How does a protein grip a surface that is rich in acidic side chains yet has nonpolar patches between them? A binder here has to compensate carboxylates for the water they lose while also fitting against the hydrocarbon beside them. The site belongs to an mRNA interferase from Oscillospiraceae, and the binder is a nanobody.

Target: MKHILRGQVYLAILTGTGCEQRGKRPVLIIQNNIGNHFSPTTLVAPITSSKKKRNLPVHVPVESNRHYKDSVILCEQIQVMDKSRLRKKLCTLGDDVMEQVDRAVEVSFDLNGGNTNE

Starting nanobody: QVQLVESGGGLVQAGDSLRLACAASGITFSSYPMGWFRQAPGKEREYIARIGKTEQFIYYADSVKGRYTISRDNAKNTAYLQMNSLKPEDTANYYCAALKDGTNPQKPEGYDYWGQGTQVTVSS

In silico complex, binder last:
């Protein structure tokens, strides 16, 4: 079985009618590694090169490589994905980028909405 | 032949500043993200900072955040590390490195080319 880890980027196979983006696209593994080990599914955030996105707190910029152009991780578009839909591993993001992803996920889910509360 | 040459190291007192430079030759410098690592005696190489192909993507390790500034000049094929408010624990050999595409940038194994290092010694 594929041994996936949080912070890895894979090509994923997208199917279905609700997706204007069909076929293979990069996704970031964001599920914790205990879940990645024991579950047939994982949690992913899509990576897009769209220039339409603003500097939103739920978007994390990521630099181009041989597999994709300068892009943005969409931490507000988290979805479950069966591991069978993951194809080629493209790269592993550094801890510095993943820290930004952590902050973006916290914003997306309002996990620290009262953290600055008095 | 790819060559990275660090310069700007030396002996300084706590609180001082130094600017390191990493001059590259034999590569298309603008195509490589660049990293800085340091190694104190008896310790493993420590990732401290990296910069993307442009200054649009800059990252720092927590140990140097707020004190160090990384930059690059692609026209001069040179990366820079400005080090302010130096402390004795910053004493180390400082290495620049060129990142291999698609690898983990915080691990030395992710880098294809390395400089020979420049020594920075910070006395109290």
């Amino acid at each position: 079985m594929k041994h996936i880890l949080r912070g890895q980027v894979y090509l994923a196979i997208l199917t279905g009618t609700g997706c204007e983006q069909r076929g293979k696209r990069p996704v970031l593994i964001i599920q914790n590694n205990i879940g990645n080990h024991f579950s047939p599914t994982t949690l992913v955030a899509p990576i897009t090169s769209s220039k339409k996105k603003r500097n939103l707190p739920v978007h994390v910029p990521v630099e181009s490589n041989r597999h994709y152009k300068d892009s943005v991780i969409l931490c507000e578009q988290i979805q479950v994905m069966d591991k069978s839909r993951l194809r080629k591993k493209l790269c592993t993001l550094g801890d510095d980028v993943m820290e930004q992803v952590d902050r973006a996920v916290e914003v997306s889910f309002d996990l620290n909405g009262g953290n600055t509360n008095e | 032949q790819v060559q990275l040459v660090e310069s700007g190291g030396g002996l300084v007192q706590a609180g001082d500043s130094l600017r390191l430079a990493c001059a590259a030759s034999g590569i298309t410098f603008s195509s490589y993200p660049m990293g800085w690592f340091r190694q104190a005696p008896g310790k493993e190489r420590e990732y401290i900072a990296r910069i993307g192909k442009t200054e649009q993507f800059i990252y720092y390790a927590d140990s140097v955040k707020g004190r160090y500034t990384i930059s690059r000049d692609n026209a001069k094929n040179t990366a820079y590390l400005q080090m302010n408010s130096l402390k004795p624990e910053d004493t180390a050999n400082y290495y620049c490195a060129a990142l291999k595409d698609g690898t983990n940038p915080q691990k030395p194994e992710g880098y294809d080319y390395w400089g020979q290092g420049t020594q920075v010694t910070v006395s109290s």

Both chains are numbered sequentially, without an antibody numbering scheme. The site spans two stretches of the target. One runs from a strand (P61, V62) into a loop (E63 to D70), and the other from T92 through G94 into a helix (D95 to Q100).

All structures and binding effects here are computed, not measured, and may be mistaken. Each trial edits the nanobody and is compared with the incumbent, the best design so far.

## Trial 1: Positions 50 and 59

What happens when R50L/Y59S places leucine and serine in CDR2?

Result: Predicted affinity is much lower, and no reliable binding pose emerges. In the incumbent, R50 forms a salt bridge with the target's D96, and Y59 rests against its D96 and V97. Leucine has no charge and serine little surface, so either edit could be responsible.

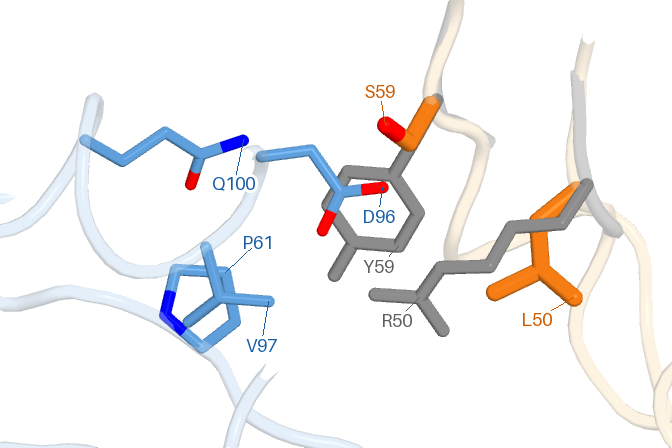
R50L/Y59S overlaid on the incumbent's pose near target P61, D96, V97 and Q100, with old side chains gray, new ones orange and target residues blue. These views use one predicted model apiece and draw its polar contacts as dashes; the description keeps to bonds found in a majority of the models.

## Trial 2: Positions 57 and 59

How does CDR2 respond to F57M/Y59N?

Result: The variant has much lower predicted affinity and cannot be placed with confidence. The binder's F57 lies across target P61, V62, E63 and D70, while Y59 covers the helix. Flexible methionine and small, polar asparagine probably cannot supply the broad faces of two rings.

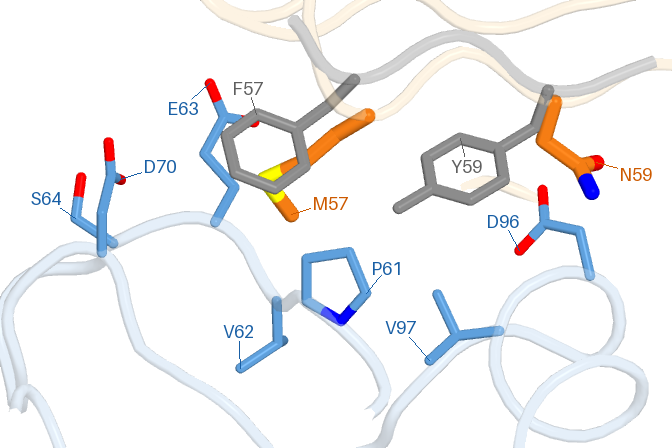
F57M/Y59N overlaid on the incumbent's pose near target P61, V62, E63, D70, D96 and V97.

## Trial 3: Positions 33 and 54

What follows from P33S/T54K, one edit in CDR1 and one in CDR2?

Result: Predicted affinity is higher, and this design becomes the incumbent. Both old residues only graze the target's E63. S33 makes no lasting contact, but K54 hydrogen-bonds to E63 through backbone and lies against the target's D70, forming a salt bridge.

The pose also shifts. The binder's Y59 reaches target Q100, and its T103 meets target T92 and the backbone of D95. Binder D62 leaves the like-charged target E99, while binder K53 and D101 lose contacts with target S64 and N65, respectively. The new charge pair is a plausible cause, though neither edit is tested alone.

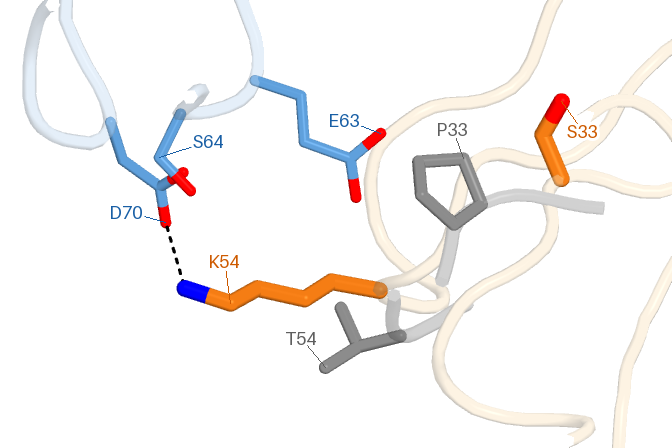
P33S/T54K with target E63, S64 and D70.

## Trial 4: Positions 57 and 103

What does F57A/T103G do to CDR2 and CDR3?

Result: Predicted affinity ends up much lower, with no trustworthy pose. Alanine removes the ring that covers target P61 and V62. Glycine removes the side chain beside target T92 and may loosen the backbone that bonds to D95. Their effects cannot be separated.

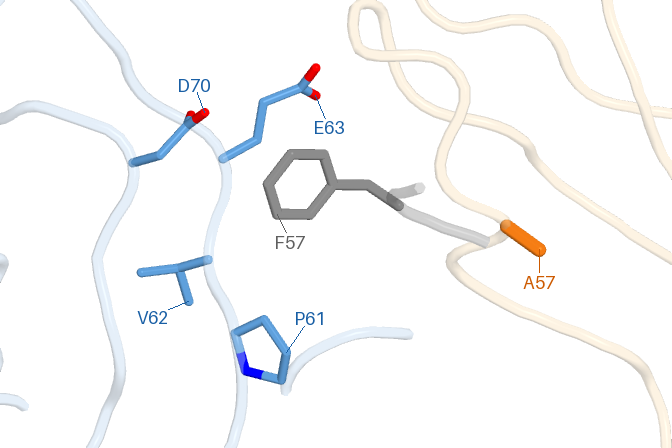
F57A overlaid on the incumbent's pose near target P61, V62, E63 and D70.

## Trial 5: Position 54

How does K54H, in CDR2, compare with the incumbent?

Result: Its predicted affinity is much lower, and its placement is uncertain. Histidine is shorter than lysine and mostly uncharged, so it is a poor substitute in the salt bridge to target D70. The original threonine holds a pose without that bridge, however, so the ring may also fit badly.

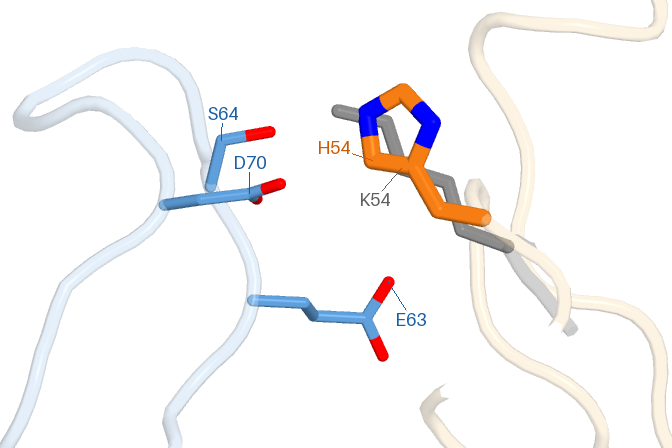
K54H with target E63, S64 and D70.

## Trial 6: Position 52

What is the effect of G52D in CDR2?

Result: This one edit leaves predicted affinity much lower and the pose unresolved. The binder's G52 just brushes target E63. Aspartate might repel that glutamate, crowd the interface or distort a loop that needs glycine.

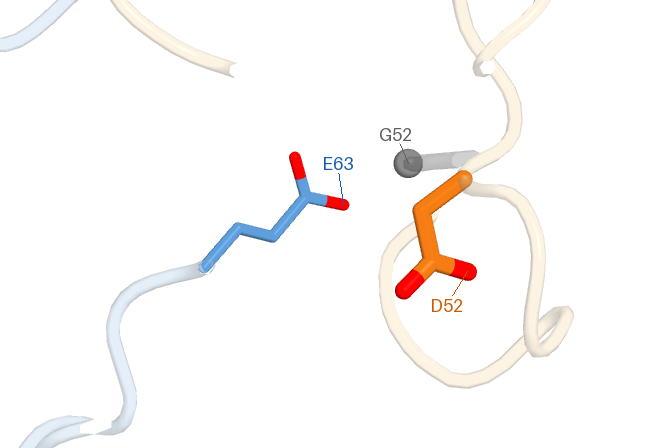
G52D with target E63.

## Trial 7: Positions 57 and 59

Where does F57L/Y59G leave the design?

Result: Predicted affinity is much lower, without a dependable pose. Leucine keeps position 57 nonpolar, but glycine removes the whole side chain that rests on target D96, V97 and Q100. Losing that cover probably matters, although both edits may contribute.

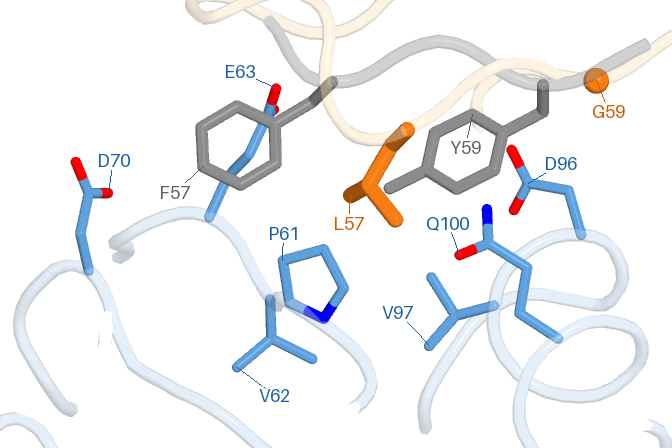
F57L/Y59G with target P61, V62, E63, D70, D96, V97 and Q100.

## Trial 8: Positions 57 and 59

How does the same pair respond to F57Y/Y59T?

Result: No convincing complex forms, and predicted affinity is much lower. Position 57 keeps a ring but adds a hydroxyl near the target's strand and loop, while threonine offers the helix far less surface than tyrosine. This pairing cannot show whether Y57 alone is tolerated.

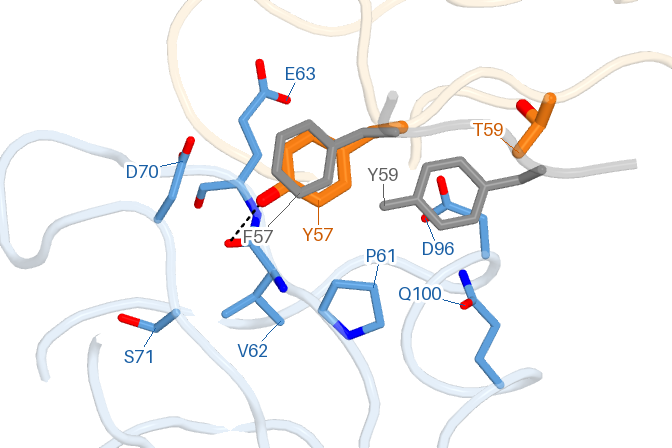
F57Y/Y59T with target P61, V62, E63, D70, D96 and Q100.

## Trial 9: Positions 53 and 105

What comes of K53R/P105T, in CDR2 and CDR3?

Result: The pair gives higher predicted affinity and is carried forward. R53 keeps lysine's packing and backbone hydrogen bond with target E63, adding a salt bridge to it and a hydrogen bond to the backbone of S64. Where P105 simply rests on target G94, D95 and D96, T105 hydrogen-bonds to the backbone of both aspartates and also to D96 itself.

Nearby, binder T103 gains contact with target L93, and binder Q106 loses a backbone bond to D95. Arginine spreads its charge over several donors, and threonine offers donors that proline lacks, so either or both may help.

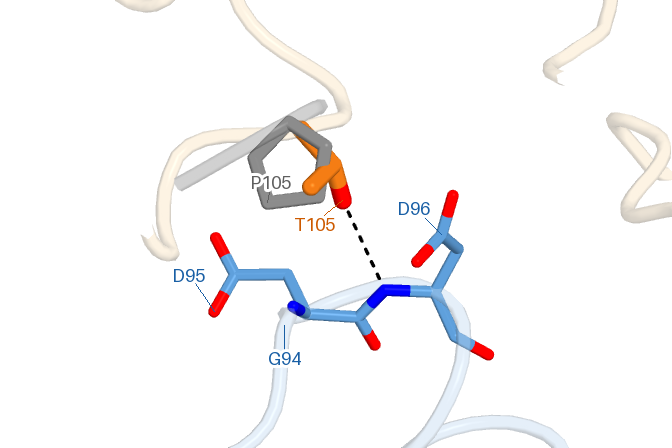
P105T with target G94, D95 and D96.

## Trial 10: Position 103

What does T103S, the removal of one methyl group from CDR3, do?

Result: Predicted affinity is higher, making this the incumbent. S103 still touches target T92 and keeps the backbone-to-backbone hydrogen bond with D95. Contact with target L93 disappears, as does a backbone bond between binder I58 and target Q100. These losses do not explain the gain, though serine may let the loop settle more easily.

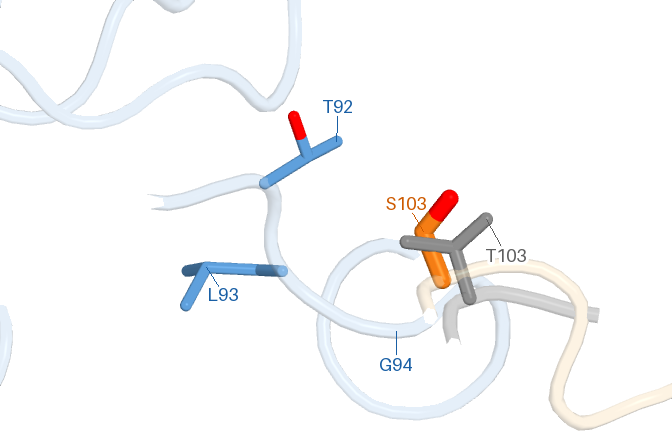
T103S with target T92, L93 and G94.

## Trial 11: Positions 59 and 105

How does the design fare with Y59G/T105N?

Result: Much lower predicted affinity comes with an undetermined pose. Glycine again strips away the ring on the target's helix. Asparagine can donate hydrogen bonds, but perhaps not where threonine meets target D95 and D96. Its own effect is obscured by the other edit.

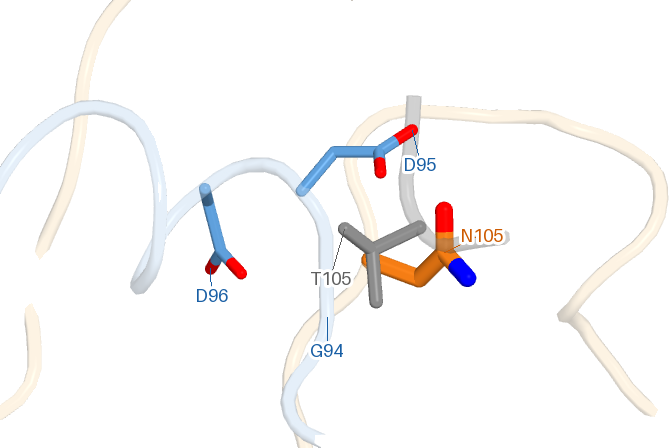
T105N with target G94, D95 and D96.

## Trial 12: Positions 57 and 103

What changes with F57L/S103Q?

Result: Predicted affinity is much lower, although a pose survives. L57 still touches target P61, V62 and E63 but no longer reaches D70. Q103 keeps serine's contacts with target T92 and D95. Reduced coverage at 57 is the visible loss, but glutamine's bulk could also carry a cost.

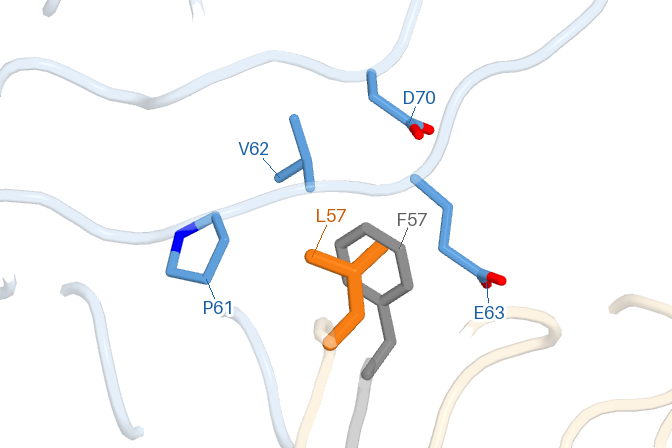
F57L with target P61, V62, E63 and D70.

## Trial 13: Position 59

What happens with Y59K on its own?

Result: The edit makes predicted affinity much lower and leaves no credible pose. Lysine might seem suited to an acidic helix, but tyrosine lies flat against target D96, V97 and Q100. Together with the earlier replacements, this suggests that the position needs a broad ring more than a charge.

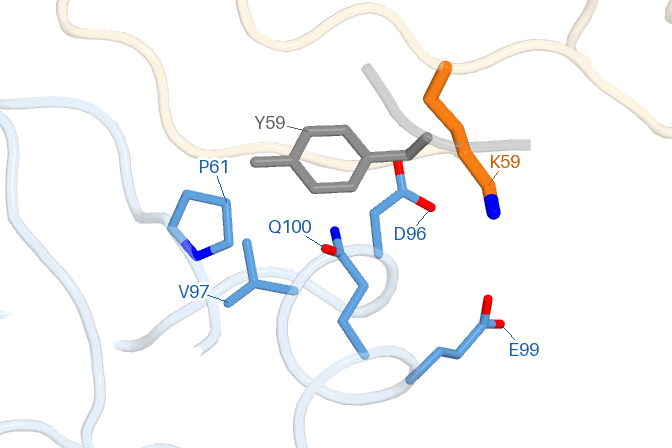
Y59K with target P61, D96, V97, E99 and Q100.

## Trial 14: Positions 105 and 106

How do two leucines, T105L/Q106L, behave in CDR3?

Result: Predicted affinity is lower. Both leucines sit against the start of the target's helix and make backbone hydrogen bonds with D95. Binder Y47 gains packing on target D96, and binder Y59 a bond to the backbone of target P61. However, the hydrogen bonds from T105 to target D96 and from Q106 to target E99 vanish. Extra packing apparently does not repay covering carboxylates with hydrocarbon.

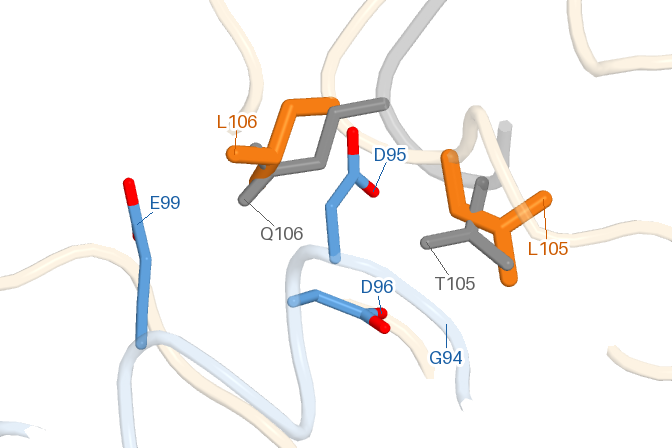
T105L/Q106L with target G94, D95, D96 and E99.

## Trial 15: Positions 52 and 57

What does CDR2 make of G52K/F57P?

Result: Predicted affinity is much lower, and the nanobody finds no consistent position. Lysine could complement target E63, but there may be no room for it where glycine sits. Proline removes the ring over target P61 and V62 and constrains the backbone. Either edit could account for the loss.

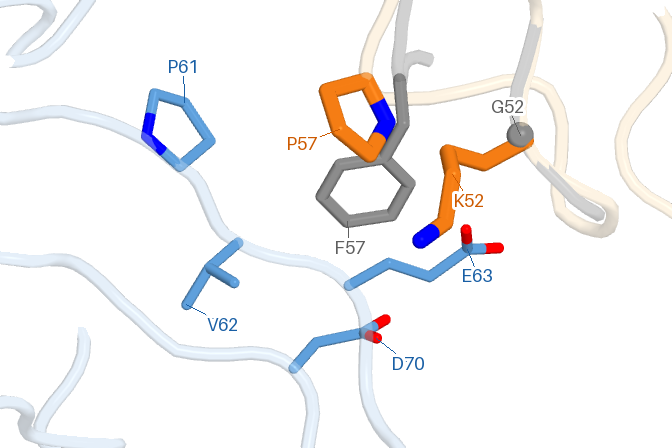
G52K/F57P overlaid on the incumbent's pose near target P61, V62, E63 and D70.

## Trial 16: Positions 50 and 103

What is the outcome of R50L/S103P?

Result: With no reliable pose, the variant shows much lower predicted affinity. Leucine cannot keep the salt bridge to target D96. Proline lacks an amide hydrogen and restricts the loop, which may disrupt the backbone bond to target D95. The two explanations remain entangled.

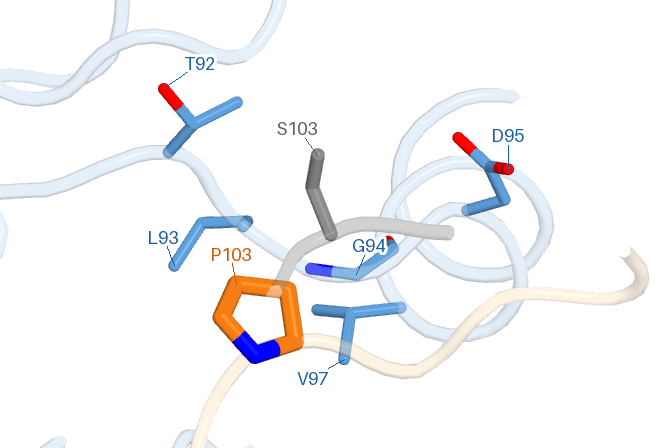
S103P overlaid on the incumbent's pose near target T92, L93, G94, D95 and V97.

## What this target wants

The best design is the incumbent from trial 10, carrying P33S/K53R/T54K/T103S/P105T. Its predicted affinity is much higher than the starting nanobody's, and its interface is modelled with confidence.

Final nanobody: QVQLVESGGGLVQAGDSLRLACAASGITFSSYSMGWFRQAPGKEREYIARIGRKEQFIYYADSVKGRYTISRDNAKNTAYLQMNSLKPEDTANYYCAALKDGSNTQKPEGYDYWGQGTQVTVSS

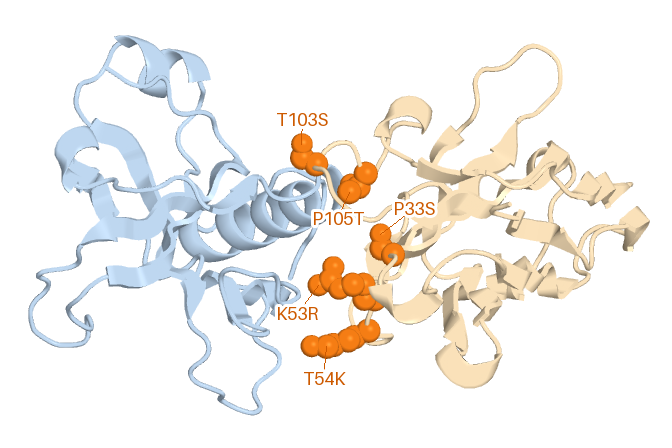
The final complex, with the target pale blue, the binder pale orange and side chains that differ from the start as orange spheres.

The predictions favor positive side chains placed to meet particular carboxylates: binder R50 at target D96, R53 at E63 and K54 at D70. They also favor two aromatic rings, with binder F57 over target P61, V62, E63 and D70, and binder Y59 over target D96, V97 and Q100. The evidence is more direct for Y59, since F57 is only changed alongside other residues.

Around the start of the target's helix, the predictions favor polar partners. The binder's small S103 sits beside target T92 and bonds to the D95 backbone, its T105 and framework Y47 hydrogen-bond to target D96, and its Q106 to target E99.

The models argue against giving up either ring, replacing the binder's G52 with a charged residue, putting histidine at 54, or making 105 and 106 both nonpolar. On this acidic surface, positive charge appears to help only where it fits and leaves the aromatic packing intact.